Interviewer: An aspartate on one of the target's helices meets both an arginine and an isoleucine of the starting minibinder. The target is a nuclear transport factor 2 family protein from Pinirhizobacter, and the binder has 94 residues.

The target sequence is: MMMASRFTASIGSVLLLVAGLAQASHPKLPPDLARAAADYDQAQIHSNRAGLEKALADDWILANTAGKTQTKQQFIAESVAPGSSVEPFTVQDETIRVWGDGATLAGLVDYKGKSEGKPFQARIRFVDVWRKKDGRWQVVYTQAARVP

The starting design is: SKKEKLRSQLKEAREARENGESITAEFLTEILESIVEVLGAEKIKPILIRGGSFIVTFYDKDGKKLASLSLFVTKNEKGEALFELLSTKAFEDI

Computed backbone of the complex, before any changes:
């Protein structure tokens, strides 16, 4: 049992672990949505403006942990600003619903990073609402709540 | 040079994904070995994000983060693991 993902391994051991964990990945998730979600996660972690622009619908709204809303423009500006960073995270307690051109991808994350150069850490339960339009999956709404 | 080799390998992996293709475990191993050699990495740590999405982070001997490589993993009909490199932005300056 891995209590934490902090082990150091040889290259061969890394590949075996990754392949094994991929075997346990989401059979409910359509392949195109799985790739879109992965690209979105990577865009957040790498502060990738182009990736975030692609992943988020133009009218996307974040209901943040302070009970306020942020637009796509506000969120991206904050995400790529100097002194902002997001550490790699693991999504736990996933709940996935897919219906035609819609989906909810929800979970629990221990979110860590910096905002304006200041460390930030919170345990967050979230839901991303996804929509497929013109062959492309984008997030159209996100709600996040801090968990004690 | 080792940097030129890595640059070529990353270009090939990027082009594969643009063409809707995956890379093999053997080719990914070669890429990881090249990254270790170019960066002088001493430790490698995979982190599961969700689904088939992983980040592999490279560290020096003191635990300082050197770079991260973003992966997506699937399986083919034979059960063999196949990989896509989601981001190589950390390596654009090599």
């Amino acid at each position: 049992m891995m209590m934490a993902s902090r082990f150091t391994a040889s290259i061969g051991s890394v590949l075996l672990l990754v392949a094994g964990l991929a075997q346990a990945s989401h059979p409910k998730l359509p392949p195109d949505l799985a790739r879109a979600a992965a690209d979105y996660d990577q865009a957040q972690i790498h502060s990738n403006r182009a990736g975030l622009e692609k992943a988020l619908a133009d009218d996307w709204i974040l209901a943040n942990t302070a009970g306020k809303t942020q637009t796509k423009q506000q969120f991206i500006a904050e995400s790529v600003a100097p002194g902002s960073s997001v550490e790699p995270f693991t999504v736990q307690d996933e709940t996935i619903r897919v219906w035609g051109d819609g989906a909810t991808l929800a979970g629990l994350v221990d979110y860590k990073g910096k905002s304006e150069g200041k460390p930030f850490q919170a345990r967050i339960r979230f839901v991303d609402v996804w929509r497929k339009k013109d062959g492309r999956w984008q997030v159209v709404y996100t709600q996040a709540a801090r968990v004690p | 040079s080792k940097k030129e080799k890595l640059r070529s390998q990353l270009k090939e992996a990027r082009e594969a994904r643009e063409n809707g293709e995956s890379i093999t475990a053997e080719f990914l191993t070669e890429i990881l070995e090249s990254i270790v050699e170019v960066l002088g990495a001493e430790k490698i740590k995979p982190i599961l994000i969700r689904g088939g999405s992983f980040i592999v982070t490279f560290y020096d001997k003191d635990g300082k983060k050197l770079a991260s490589l973003s992966l997506f993993v699937t399986k083919n009909e034979k059960g063999e693991a196949l990989f896509e490199l989601l981001s190589t932005k950390a390596f654009e300056d090599i």

How do they fit together?

Designer: That aspartate is Asp41, which forms a salt bridge with binder Arg50. Next door, binder Ile49 pairs its backbone with target Val91. The binder's sheet covers the helix carrying Asp41, while its second helix meets a hydrophobic stretch around target Ile11 and Leu15. All the structures and binding effects here are predicted by computation, and none is measured.

Interviewer: What comes of p.Arg17Glu in the binder's first helix, with p.Ile49Met in its first strand?

Designer: Predicted binding is about the same, so the starting design stays. Reversing the charge at position 17 trades a salt bridge with target Asp39 for one with Arg35. Met49 keeps the backbone pairing and also reaches target Ile45. The pose shifts, moving the binder's second helix toward target Val14 and Val18.

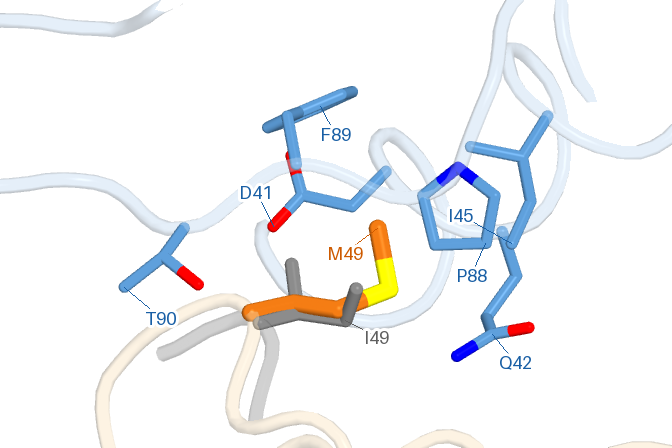
The binder's p.Ile49Met, with the old side chain in gray, the new one in orange, and target residues including Asp41, Ile45 and Phe89 in blue. In every panel, a dashed line is a polar contact in that particular model; the discussion ignores those that don't recur across predictions.

Interviewer: And p.Glu33Thr in the second helix, with p.Ile55Met in the second strand?

Designer: This variant is predicted to bind more tightly and becomes the best design so far. Glu33 lay against target Ile11, whereas Thr33 only grazes Ile11 and Val14. Met55 keeps target Ile45 and Pro88 but leaves Gln42. Removing a charge from a hydrophobic surface may help, though neither mutation is tested alone. The second helix shifts as in the previous variant, so that movement hardly explains the gain.

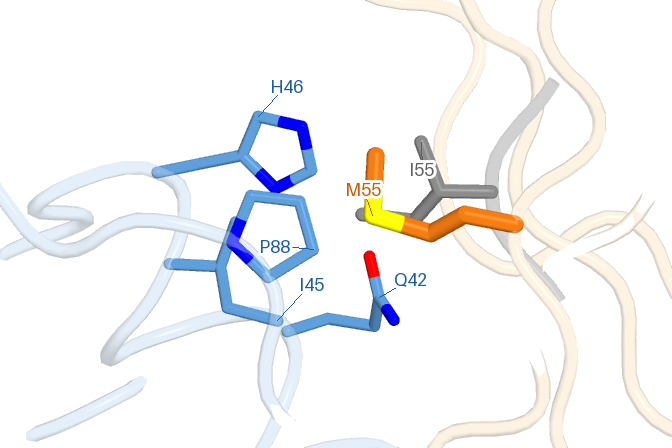
The binder's p.Ile55Met beside target Gln42, Ile45, His46 and Pro88.

Interviewer: Building on that, what about p.Ile49Tyr and p.Val56Tyr?

Designer: The variant is expected to be a far weaker binder and is dropped. Ile49 rested against target Asp41, Pro88 and Phe89, and second-strand Val56 against target Leu17. With the tyrosines, the binder cannot be placed reliably. The rings may be too bulky, but there are no trustworthy new contacts to confirm it.

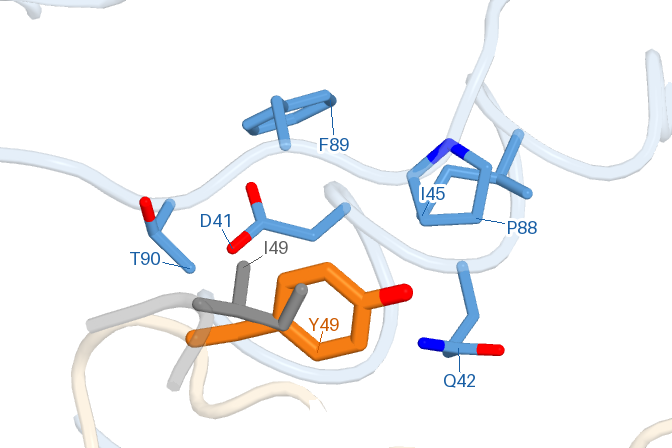
The binder's p.Ile49Tyr with target Asp41, Ile45, Pro88 and Phe89.

Interviewer: How do p.Ile44Trp and p.Arg50His fare, both in the first strand?

Designer: They are strongly disfavored by the calculation, and neither is kept. Trp44 extends the contact with target Leu17 to Ser13 and Val14. His50 hydrogen-bonds to target Asp41 and Glu94, but loses arginine's salt bridge and its contact with Ala37. A shorter, mostly neutral side chain probably suits this acidic patch less well, although the tryptophan may share the blame.

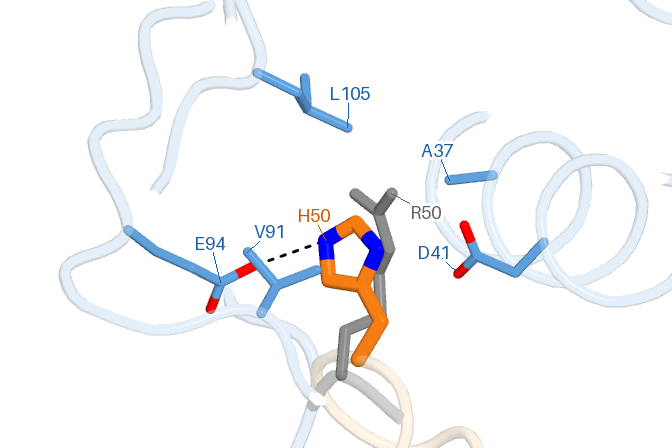
The binder's p.Arg50His among target Ala37, Asp41, Val91 and Glu94.

Interviewer: What about p.Ala41Ser in a binder loop and p.Ser87Gln in the fourth strand?

Designer: The pair is predicted to be harmless, with no gain to carry forward. Ser41 only brushes target Ala9, as alanine did. The longer Gln87 settles against target His46, which serine scarcely reached, while binder Arg50 loses some packing against target Asp41.

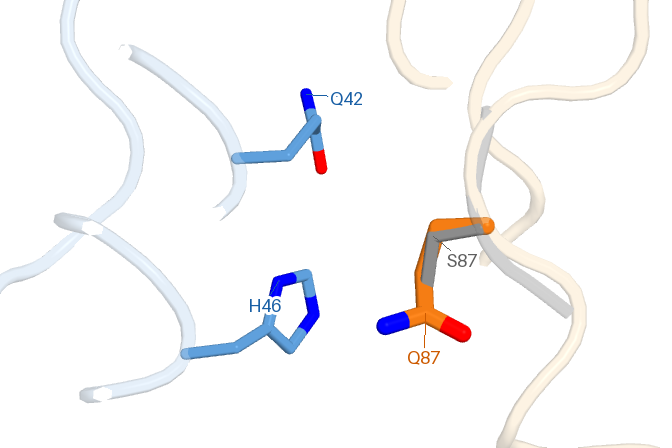
The binder's p.Ser87Gln near target Gln42 and His46.

Interviewer: Take p.Phe72Met in the third strand and p.Glu84Asp in the fourth.

Designer: Predicted binding is weaker, so both are discarded. Met72 covers target Ala34, Arg35 and Ala38 just as the ring did. Asp84 keeps the salt bridge to target Arg35 but no longer lies against that residue, plausibly because it is a carbon shorter. The pose also shifts, so the cause may not be local.

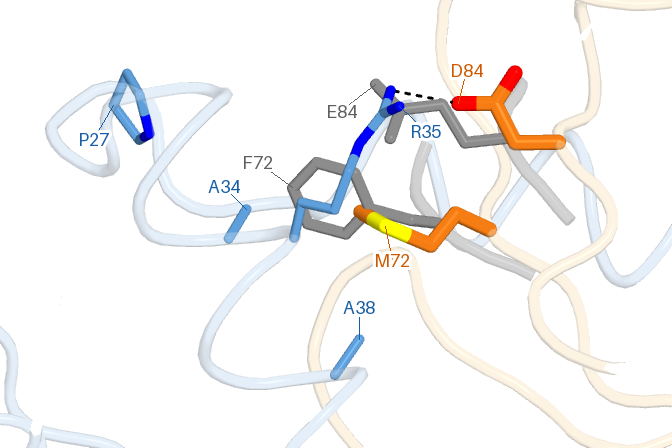
The binder's p.Phe72Met and p.Glu84Asp with target Ala34, Arg35 and Ala38.

Interviewer: And p.Ile49Thr with p.Phe72Leu?

Designer: The calculation finds little difference, and the best design so far stands. Thr49 gives up target Pro88 but preserves the backbone bond to Val91, which needs no side-chain atoms. Leu72 retains target Ala34 and Arg35 and loses Ala38. New backbone bonds, from binder Ile44 to target Phe7 and binder Gly51 to target Glu94, may compensate.

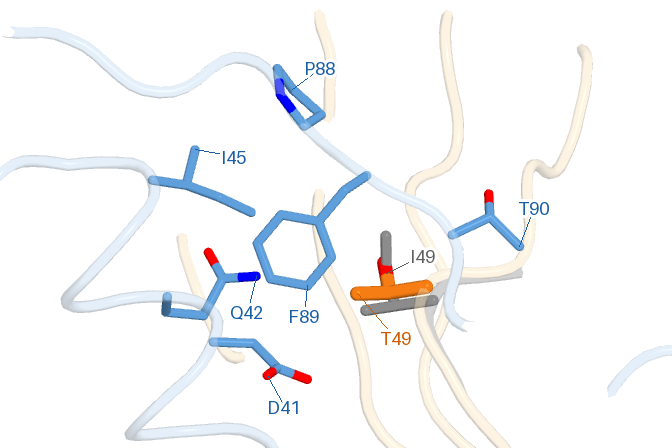
The binder's p.Ile49Thr beside target Asp41, Pro88 and Phe89.

Interviewer: What if p.Phe72Leu comes with p.Leu48Arg, in the first strand?

Designer: That variant is expected to be a stronger binder and is now the best design so far. Leu48 leaned on target Thr90. Arg48 keeps the backbone bond there, and adds a hydrogen bond to the backbone of target Val91 and a salt bridge with Glu94. Leu72 again loses target Ala38, while binder Arg50 gains a salt bridge with target Asp128. Better charge pairing is a plausible reason, but the credit belongs to the mutations together.

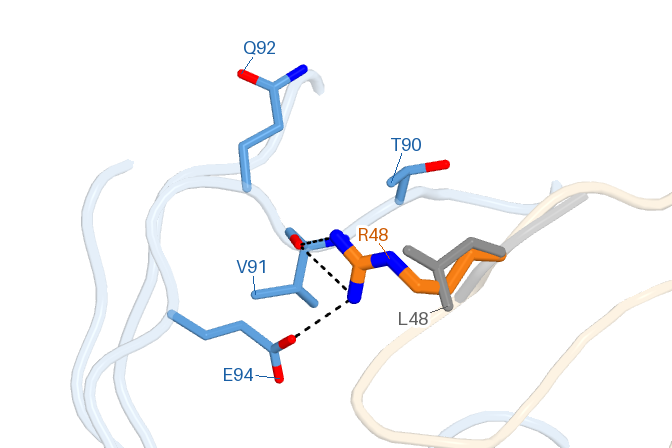
The binder's p.Leu48Arg alongside target Thr90, Val91, Gln92 and Glu94.

Interviewer: From there, what do p.Thr29Pro in the second helix and p.Arg50Val do?

Designer: They are predicted to be very harmful and are rejected. Val50 touches only target Val91, giving up Ala37 and the salt bridges with Asp41 and Asp128. Pro29 keeps target Leu15 and adds Val18, though proline can strain a helix. The lost charge pairing is a likely cost, inseparable here from the proline's effect.

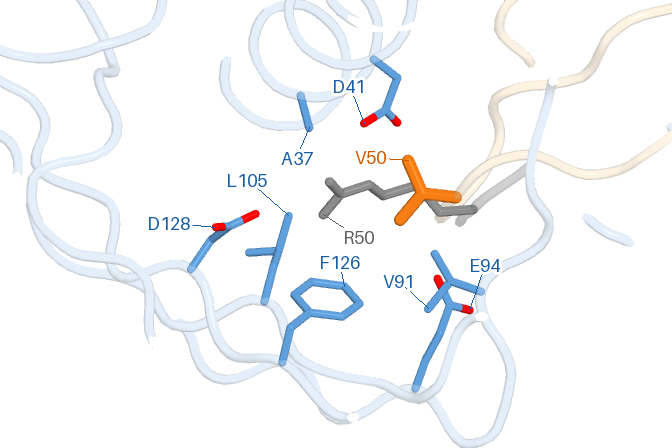
The binder's p.Arg50Val among target Asp41, Val91 and Asp128.

Interviewer: How about p.Glu37Ala in the second helix and p.Ala41Glu in the following loop?

Designer: This variant is predicted to bind more weakly and is set aside. In the best design so far, Glu37 rests on target Phe7 and the backbone of Ala41 bonds to target Ser10. Neither replacement holds a lasting contact, which suggests that this edge of the interface loosens.

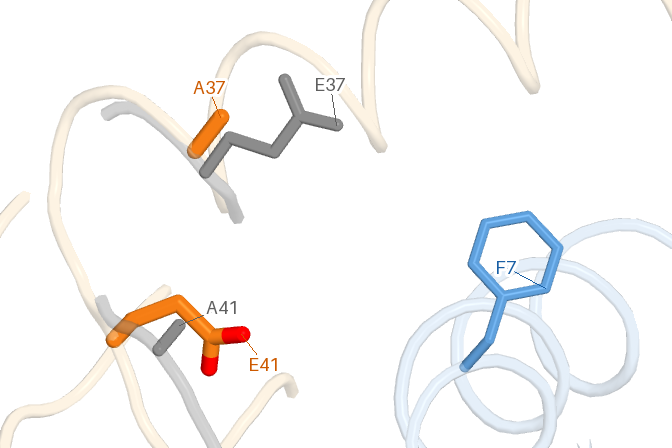
The binder's p.Glu37Ala and p.Ala41Glu with target Phe7.

Interviewer: What happens with p.Arg50Asn and p.Leu72Ile?

Designer: Predicted binding is far weaker, so neither stays. Ile72 meets target Ala34 and Arg35 as leucine did. Asn50 touches target Val91 and hydrogen-bonds to Asp41, but a neutral amide cannot replace the salt bridges. Every variant replacing Arg50 has fallen sharply, each with a different companion mutation, so I infer that its length and charge matter.

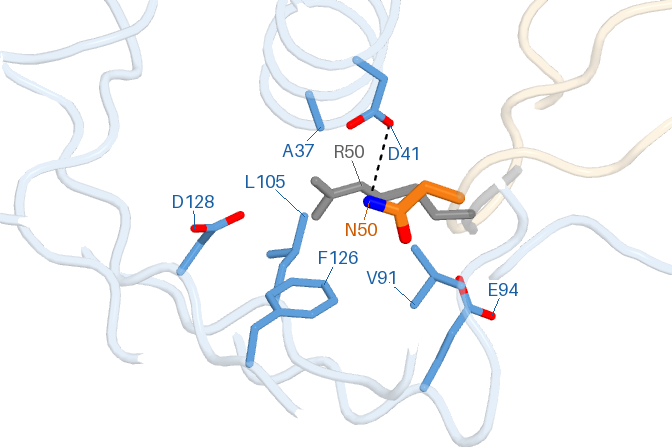
The binder's p.Arg50Asn with target Ala37, Asp41, Val91 and Asp128.

Interviewer: And p.Glu42Gln in the first strand, with p.Thr74Ile in the third?

Designer: The calculation neither favors nor disfavors them, and they are not adopted. Gln42 exchanges a salt bridge with target Arg6 for contact with Phe7 and hydrogen bonds to the backbones of Thr8 and Ala9. Ile74 keeps target Pro31 and adds Arg35. The gains and the loss may cancel.

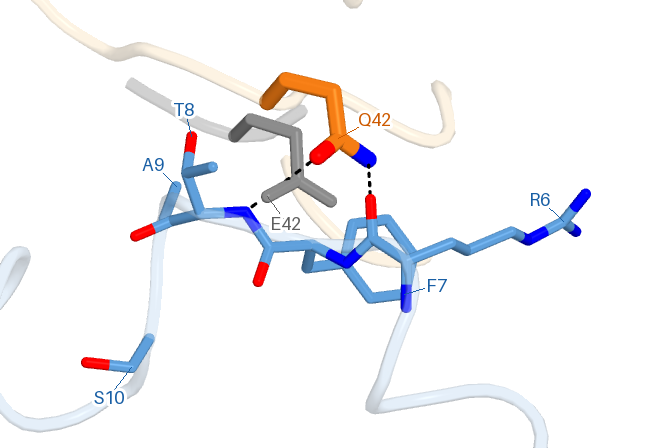
The binder's p.Glu42Gln near target Arg6, Phe7, Thr8 and Ala9.

Interviewer: What of p.Leu28Met in the second helix and p.Leu86Met in the fourth strand?

Designer: The pair is disfavored by the calculation, so the leucines remain. Leu28 sits against target Val18, which Met28 only skims. Met86 keeps target Ala38 but swaps Gln42 for Asp39. Branched leucine may fit one or both spots more snugly than flexible methionine.

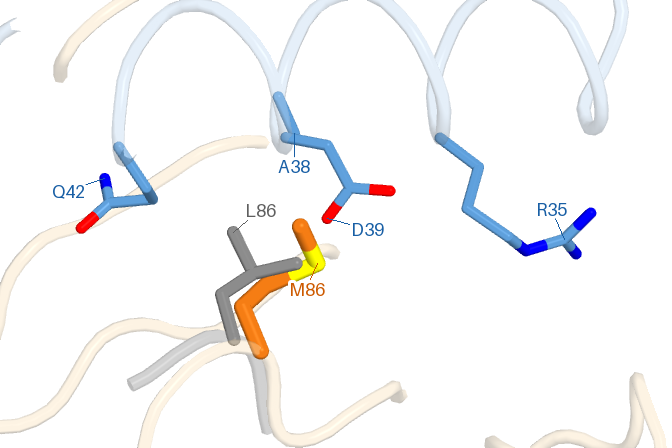
The binder's p.Leu86Met beside target Ala38, Asp39 and Gln42.

Interviewer: How does p.Ile49Met do with p.Gly51Ser, in the loop just beyond it?

Designer: It is expected to bind about equally well, and nothing is carried forward. Met49 moves from target Asp41 to Ile45 with its backbone pairing intact. Ser51 touches target His26 and adds hydrogen bonding to Glu94. Binder Arg50 loses its bridge to target Asp128, perhaps offsetting that, but keeps the one to Asp41.

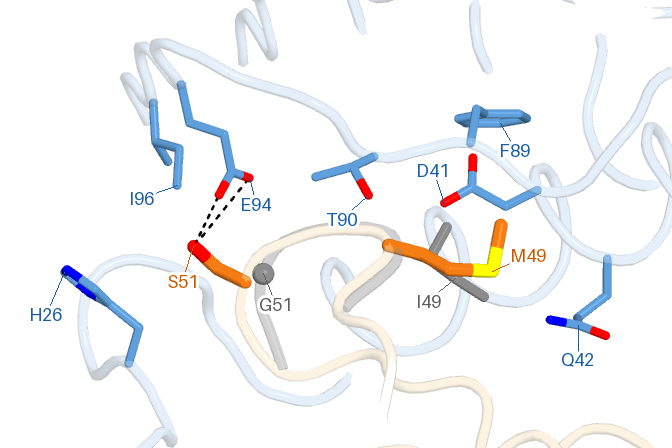
The binder's p.Ile49Met and p.Gly51Ser with target His26, Asp41, Phe89 and Glu94.

Interviewer: Consider p.Arg17Lys together with p.Phe54His, in the second strand.

Designer: Predicted binding hardly moves, and the best design so far is unchanged. Lys17 loses the salt bridge with target Asp39, but also escapes the like charge of target Arg35, possibly an even trade. His54 stays on target Leu21, although its smaller ring loses Ala24.

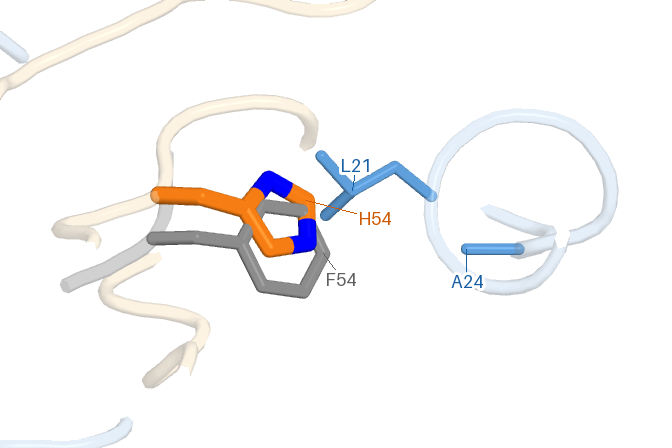
The binder's p.Phe54His next to target Leu21 and Ala24.

Interviewer: What about p.Ile44Met with p.Leu71Pro, in the third strand?

Designer: They are predicted to be harmless, but no better, and are left out. Met44 keeps target Leu17 and adds Ser13, Val14 and a backbone bond to Phe7. Pro71 touches target Leu21 as leucine did. Proline usually disturbs a strand, so the added contacts could be masking a cost.

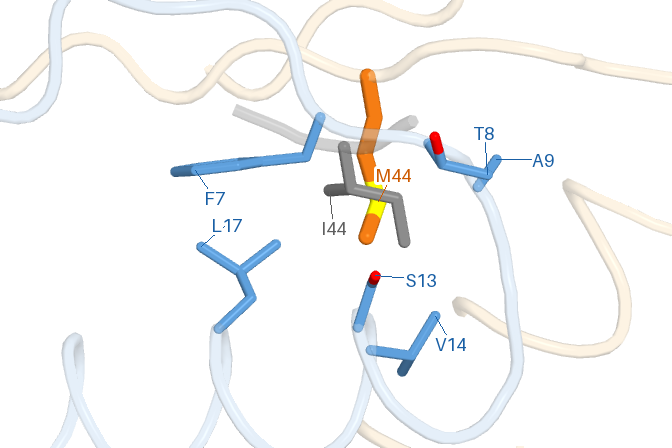
The binder's p.Ile44Met among target Phe7, Ser13, Val14 and Leu17.

Interviewer: And p.Lys75Gln in the third strand, with p.Leu86Ile?

Designer: Predicted binding is much the same, so neither is retained. Position 75 makes only glancing contact with either side chain. Ile86 holds target Ala38 and lets go of Gln42, which binder Met55 and Ser70 now press against, perhaps making up the difference.

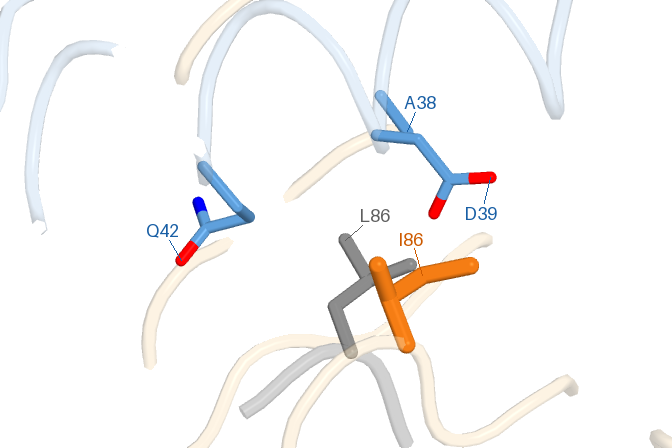
The binder's p.Leu86Ile near target Ala38, Asp39 and Gln42.

Interviewer: What do p.Arg48Leu and p.Phe54Tyr give?

Designer: The variant is expected to bind about as tightly, and the best design so far stays. Leu48 loses the salt bridge with target Glu94 and the bond to Val91, but keeps its backbone bond to Thr90. Tyr54 retains target Leu21 and trades Ala24 for packing and a hydrogen bond with His26. Either tyrosine compensates, or Arg48 matters less than its contacts suggest.

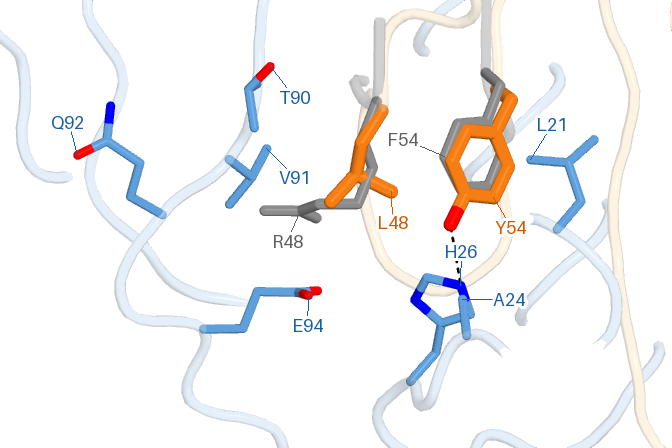
The binder's p.Arg48Leu and p.Phe54Tyr with target Leu21, His26, Thr90 and Glu94.

Interviewer: Which design comes out best overall?

Designer: The one carrying p.Glu33Thr, p.Leu48Arg, p.Ile55Met and p.Phe72Leu. It is predicted to bind far more tightly than the start, with a confidently modelled interface.

Its sequence is: SKKEKLRSQLKEAREARENGESITAEFLTEILTSIVEVLGAEKIKPIRIRGGSFMVTFYDKDGKKLASLSLLVTKNEKGEALFELLSTKAFEDI

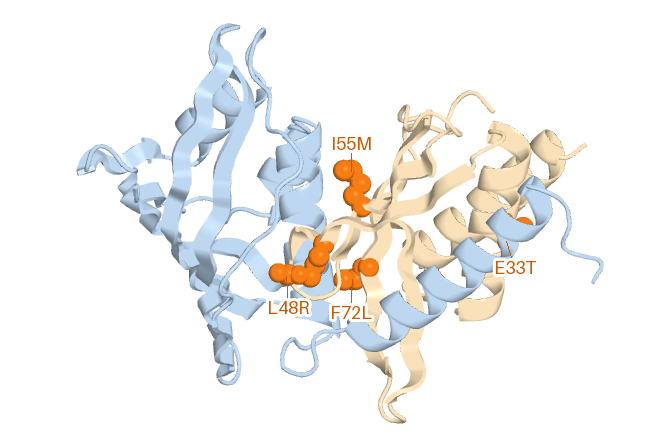
The whole final complex, with the target in pale blue, the binder in pale orange, and side chains that differ from the start as orange spheres.

Interviewer: So what does this target want from a binder?

Designer: The predictions point most clearly to arginine at binder position 50, reaching target Asp41 and Asp128. Beside it, binder positions 48 and 49 use their backbones to bond to target Thr90 and Val91. Position 49 appears to accept isoleucine, methionine or threonine. Arginine at 48 can pair with target Glu94, though leucine does about as well alongside binder Tyr54.

Along the target's hydrophobic stretch from Ile11 to Leu21, the favored design presents uncharged side chains, including Leu28, Leu32, Thr33 and Val56, with binder Glu37 and Ala41 holding the edge. It also places Met55 on target Pro88, Leu72 and Glu84 on target Arg35, and Leu86 on target Ala38.

Above all, the predictions argue against replacing binder Arg50 or putting tyrosines at both 49 and 56. They also disfavor methionines at 28 and 86, Met72 with Asp84, and Ala37 with Glu41. Because the mutations come in pairs, those warnings apply most firmly to the combinations.